Side-chain swaps in a minibinder against nucleoid-associated protein COA43_06135

The target was COA43_06135, a nucleoid-associated protein from Pseudomonadota. The site was a mostly helical surface, bordered by strand residues and loops.

Target sequence: MKDIMGLMKQAKTMQEKMEHAKAQVADLVAEGNSGGGLVRLTISGEGHMQSLKIDPVLVDKDEIEILEDLVIAAFHDAKVKMDQKQQETMKSAMGDLQLPPGLDMPF

The starting minibinder, 94 residues long: SRALDRLYEYAARLLSPDEGEAEELLAEMEAVKDAVTPRGFRRLRIAVRVARDRIQVIEDDESLSDAEKRERISEFRERIMRHMFRILEEDANA

Structure prediction before any mutation:
């Protein structure tokens, strides 16, 4: 009886902490840039791009491939920063709690 | 032309993943900026920064094997070098 009720209570606490961490992750924002700041964009913790700013110097029909390259690189920069933020957020939200075998992380 | 030949040689070093070499190339480009028009020089500087940034994206891609990374970087280097040659050609005709 005590073992079963204790396991259920731990599982509920784990679920609540994971749901809280997932909500915190969803609210994260990271900014990436490329070309020394010529392209800047932001993404959310859910992976949605929220803003994109392109320096007018890149508006040139002869430089379309360059603009495409810079947008790709800016997103990569944002993703690297977001991954770091998500890792730190999950560590903070989970504290000392060890996940039972078989539980999935939200990211 | 001789200054432009140096720029081409240093661009080949930029296509390595060494950040220090990229900054050296950008610094050396300032020494020869008068060999091109202001628009041509700006386009070349942007291309150099693009090369560094895009090579880093390929190097960071954990879904690619080392062989696939080398192939993708080689293909990208060829594309960016053709673009830099086109910039210089257009600039000479400006």
């Amino acid at each position: 009886m005590k073992d079963i009720m204790g396991l259920m209570k731990q599982a509920k606490t784990m679920q609540e902490k994971m749901e809280h961490a997932k909500a915190q992750v969803a609210d994260l924002v990271a900014e990436g840039n490329s070309g020394g700041g010529l392209v800047r964009l932001t993404i959310s913790g859910e992976g949605h791009m929220q803003s994109l700013k392109i320096d007018p110097v890149l508006v040139d029909k002869d430089e379309i491939e360059i603009l495409e390259d810079l947008v790709i690189a800016a997103f990569h920069d944002a993703k690297v920063k977001m991954d770091q933020k998500q890792q730190e957020t999950m560590k903070s939200a989970m504290g000392d709690l060890q996940l039972p075998p078989g539980l999935d992380m939200p990211f | 032309s001789r200054a432009l030949d140096r720029l081409y040689e240093y661009a080949a070093r930029l296509l390595s993943p060494d950040e220090g070499e990229a900054e050296e190339l950008l610094a050396e480009m300032e020494a020869v900026k008068d060999a091109v028009t202001p628009r041509g020089f700006r386009r070349l500087r942007i291309a150099v920064r693009v090369a560094r940034d895009r090579i880093q994206v390929i190097e960071d891609d954990e879904s690619l094997s080392d062989a696939e990374k080398r192939e993708r970087i080689s293909e990208f280097r060829e594309r960016i070098m053709r673009h830099m040659f086109r910039i210089l050609e257009e600039d000479a005709n400006a």

On the target, the site combined a glycine loop (G35, G36), hydrophobic residues such as L38, L58, I66 and L70, and an acidic stretch from D60 to D69. The binder faced it with its third and fourth helices. All structures and binding effects described here were computed, not measured. Each trial made one or more swaps in the current lead, the best design up to that point.

The first trial was R54F/F76L, and the short version was likely worse binding. Binder R54 had rested against target D69 and I72, forming a salt bridge with D69, while binder F76 only grazed D69. Phenylalanine cannot replace that charge pairing, a plausible cost, but the variant had no reliable modelled placement and neither swap was tested alone. The starting design remained the current lead.

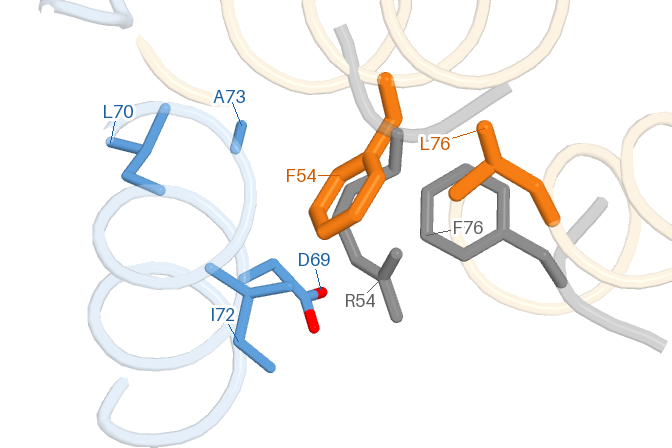
R54F/F76L near target D69, L70, I72 and A73, with old side chains in gray, new ones in orange and target residues in blue. Throughout, dashed lines are the polar contacts of just the one model drawn; some don't hold up in repeat predictions, and the text doesn't count them.

As far as predicted binding went, I46P/D60E was strongly detrimental and was dropped. Binder I46 had nestled against target L38 and L58, and binder D60 had hydrogen-bonded to target H76. Proline tends to disrupt helices, making it the natural suspect, though the longer acid at position 60 may also have contributed.

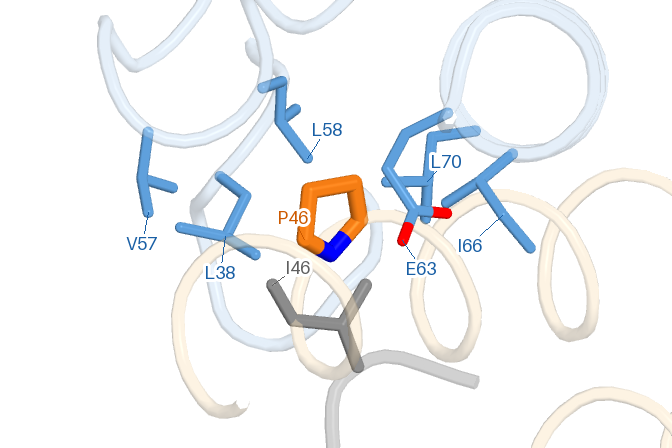
I46P laid onto the earlier design's pose, near target L38, V57, L58 and I66.

Next came H83N, and relative to the current lead, predicted binding deteriorated. The histidine, on the binder's fourth helix, had hydrogen-bonded to target E63 and leaned on target I66. No dependable complex emerged with asparagine, which can form hydrogen bonds but may have been too small to do both jobs. Histidine stayed.

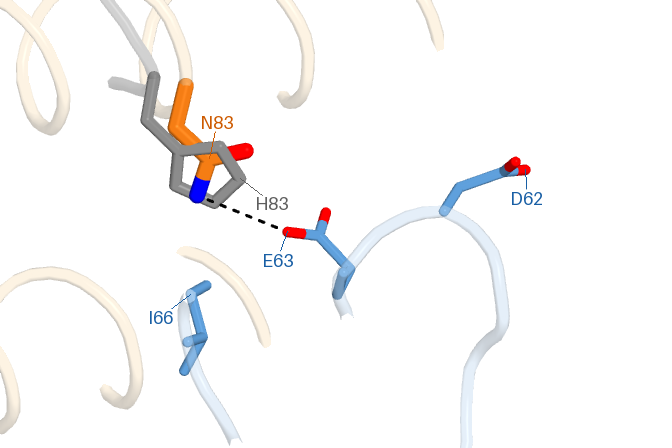
H83N beside target D62, E63 and I66.

With R43M, the binder was expected to hold the target far less avidly. Binder R43, on the third helix, had lain against target E63 and formed a salt bridge with it. Methionine is similarly long and flexible but uncharged, which suggests that the charge mattered beside this acidic loop. The swap was discarded.

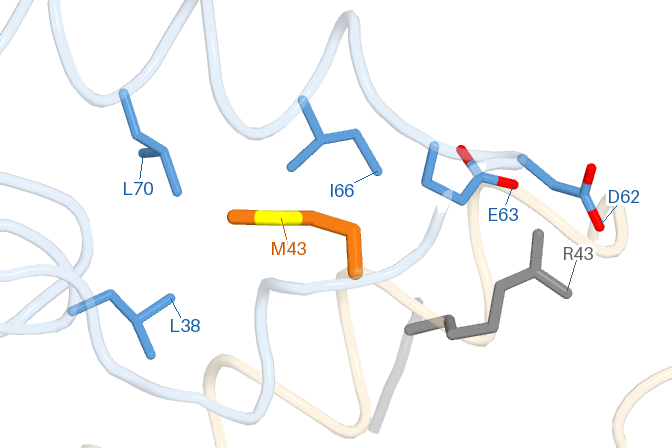
R43M with target L38, D62, E63, I66 and L70.

In short, V57E likely meant worse binding, and it was not kept. Binder V57 had sat against target A73 and H76. The variant's position was uncertain, but a longer, charged side chain probably suited that close contact poorly, since partly burying a carboxylate costs it favorable interactions with water.

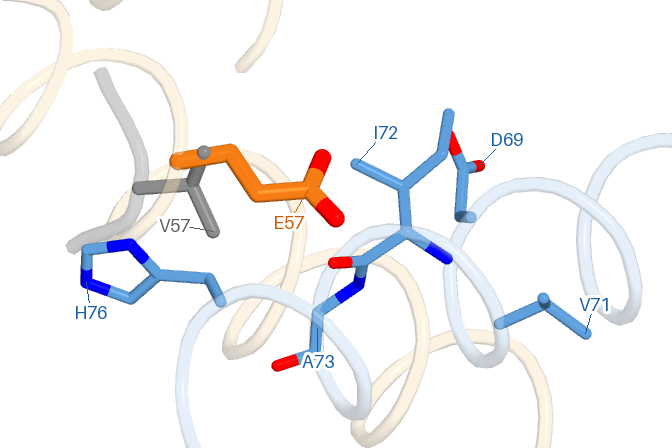
V57E laid onto the earlier design's pose, near target I72, A73 and H76.

For modelled binding, V50A was highly beneficial, and the variant became the current lead. Midway along the binder's third helix, valine had touched target I66, D69 and L70. Alanine kept the hydrophobic partners, I66 and L70, and gave up the contact with D69. The smaller side chain may have relieved crowding, and alanine also favors a helix more than valine does.

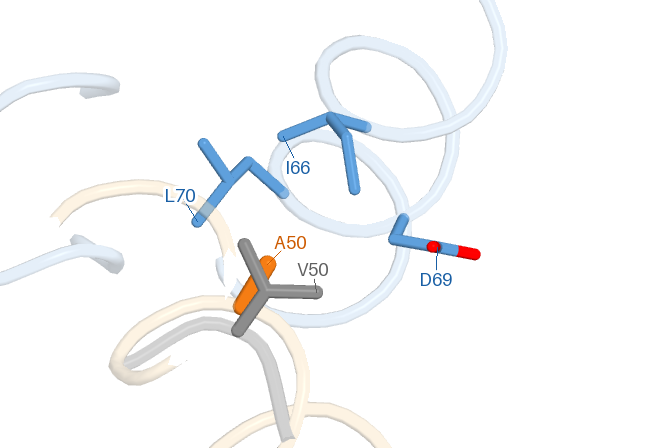
V50A facing target I66, D69 and L70.

D53A followed, and computed binding fell sharply against the new lead. Binder D53 had hydrogen-bonded to the backbone of target G35. Glycine leaves its backbone accessible to a polar partner, but alanine's methyl group cannot make such a bond, so the swap probably removed an anchor. Aspartate was retained.

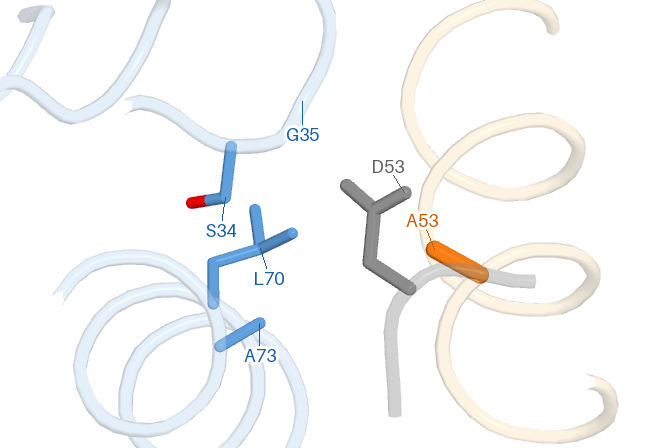
D53A near target S34, G35, L70 and A73.

With E19A/I87V, the binder may well have gripped the target more avidly, according to the prediction, and both swaps were carried forward. The contacts did not explain the gain. Binder position 19, in a loop, had no lasting contact with the target in either form, and position 87, on the fourth helix, only brushed target E63 before and after. Neither swap could be credited separately.

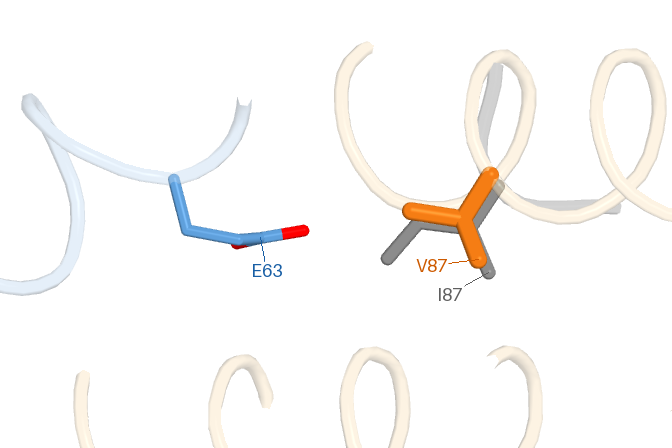
I87V beside target E63.

The short version for R43Y was likely much worse binding, so the current lead stood. Tyrosine offered a ring and a hydroxyl in place of the arginine that had paired with target E63, and no convincing bound arrangement was found. Like methionine, it lacks a positive charge, strengthening the inference that the salt bridge was important.

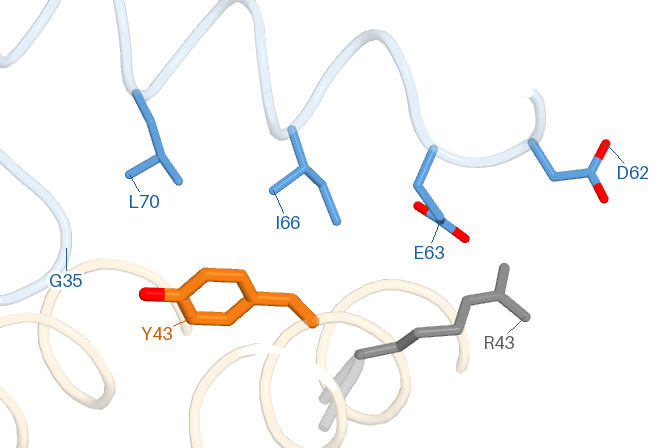
R43Y with target D62, E63, I66 and L70.

As far as binding the target went, I46W/D53S was predicted to be very harmful and was set aside. Tryptophan may have been too bulky for the spot where binder I46 met target L38 and L58. Serine may have been too short to replace binder D53, which by now touched target S34 as well as bonding to G35. Either could account for the loss.

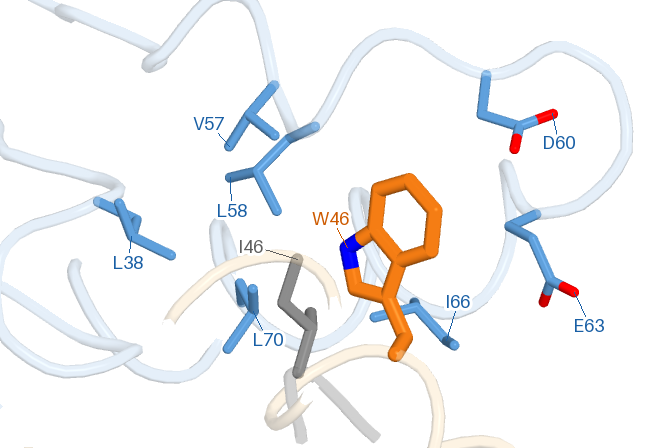
I46W among target L38, V57, L58, I66 and L70.

The next trial was R49L, and predicted binding improved, making this the current lead. Both the binder's old arginine and its new leucine lay against target G35. The arginine had shown no salt bridge there, so a compact nonpolar side chain may have covered the loop just as well, with less flexibility to lose and no charge to shield from water.

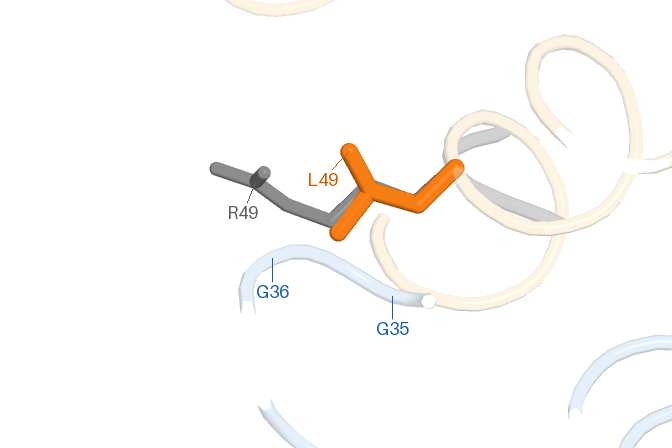
R49L next to target G35 and G36.

With D53T, the binder was modelled to bind far less avidly, and the swap was rejected. Aspartate's contact with target S34 and its hydrogen bond to G35 disappeared, leaving threonine just skimming target A73. Elsewhere, binder R39 lost a salt bridge to target D62 and binder V57 lost contact with A73, although binder R79 gained packing against target E65. Losing the loop anchor may have shifted the wider interface.

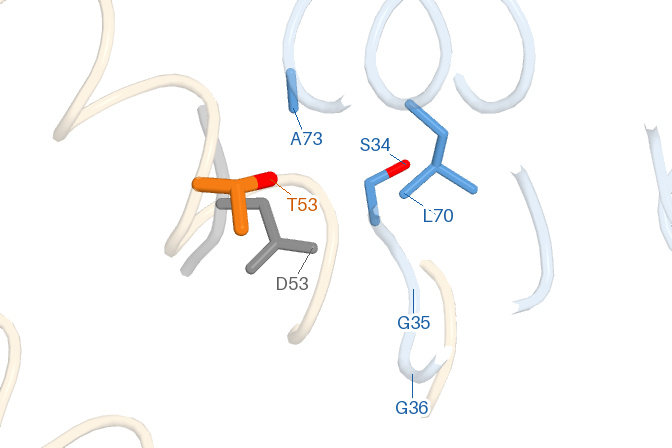
D53T near target S34, G35, G36 and A73.

For D53Q, the verdict was likely worse binding, and aspartate again stayed. Glutamine preserved both the contact with target S34 and the hydrogen bond to the G35 backbone, which may be why it cost less than alanine or threonine. The contacts did not explain the remaining gap, though aspartate's charge or shorter reach could have mattered.

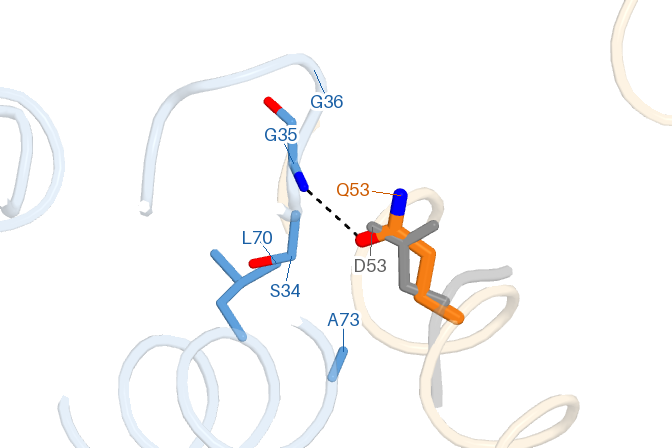
D53Q near target S34, G35, G36 and A73.

In terms of computed binding, A50F/D53Q was severely detrimental and went no further. In the current lead, binder A50 sat against target L70, while binder D53 held target S34 and G35. The double variant could not be placed with confidence. Because D53Q alone had carried a smaller penalty, the large ring at position 50 probably added to the damage.

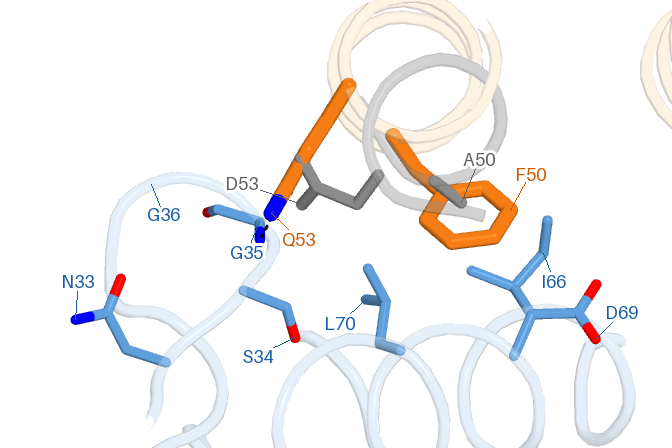
A50F/D53Q with target S34, G35, I66, D69 and L70.

Then came R42A/V87K, and relative to the current lead, expected binding declined. Binder position 42 gave up a faint contact with target V57, while binder K87 formed a salt bridge with target E63, which valine had hardly reached. Binder R43 gained a salt bridge to target D60, binder I46 picked up target V57, and binder E90 no longer sat near the like-charged target D62. Against that, binder R39 lost its salt bridge to D62. These mostly attractive changes did not explain the result, a reminder that new contacts need not add up to a better design. Neither swap was kept.

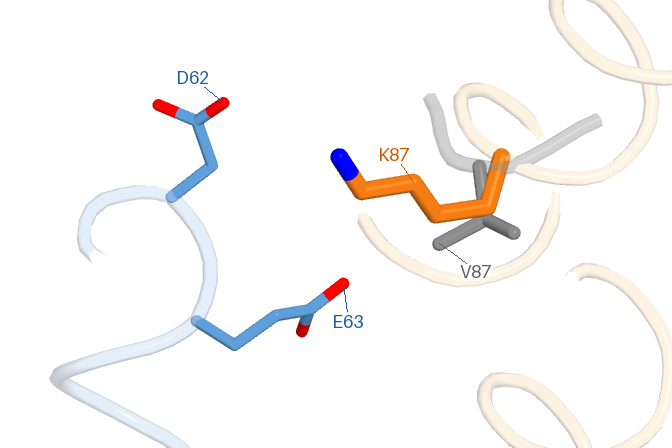
V87K beside target D62 and E63.

With A50F alone, the binder was predicted to bind much less avidly, and the current lead was unchanged. Alanine had fitted against target L70, whereas phenylalanine yielded no trustworthy complex. Alanine had now far outranked both valine and phenylalanine, suggesting that there was little room between the helices here.

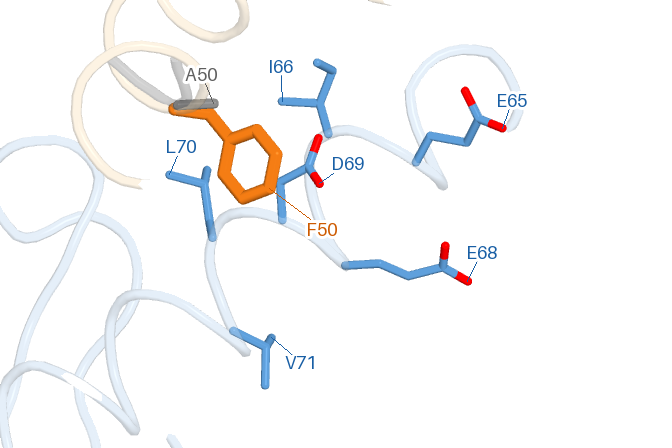
A50F laid onto the earlier design's pose, near target I66, D69 and L70.

The best design overall carried E19A/R49L/V50A/I87V. It ranked far above the start in predicted binding, and its interface was modelled with confidence.

Its sequence: SRALDRLYEYAARLLSPDAGEAEELLAEMEAVKDAVTPRGFRRLRIAVLAARDRIQVIEDDESLSDAEKRERISEFRERIMRHMFRVLEEDANA

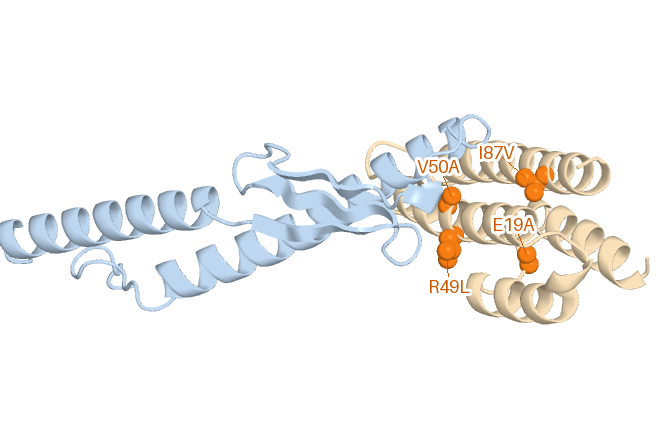
The whole final complex, with the target in pale blue, the binder in pale orange and side chains that differ from the start as orange spheres.

For this target, the predictions favored a third helix with closely fitting nonpolar side chains: a small alanine at binder position 50 against target L70, leucine at 49 over target G35, and valine at 57 against target A73 and H76. Isoleucine at 46 covered target L38 and L58, although it was only ever changed alongside another residue. At binder position 53, aspartate, bonded to the backbone of target G35, outranked every replacement tried.

Around that core, the predictions favored positive and polar partners for the target's acids, most clearly binder R43 and H83 at target E63. Binder R54 paired with target D69 and binder D60 hydrogen-bonded to target H76, though neither was tested alone. Binder R39 and R79, never varied, supplied further salt bridges. The changes to avoid were bulk at binder position 50, loss of the positive charge at 43, replacement of the aspartate at 53, glutamate at 57 and asparagine at 83, with proline or tryptophan at 46 also suspect.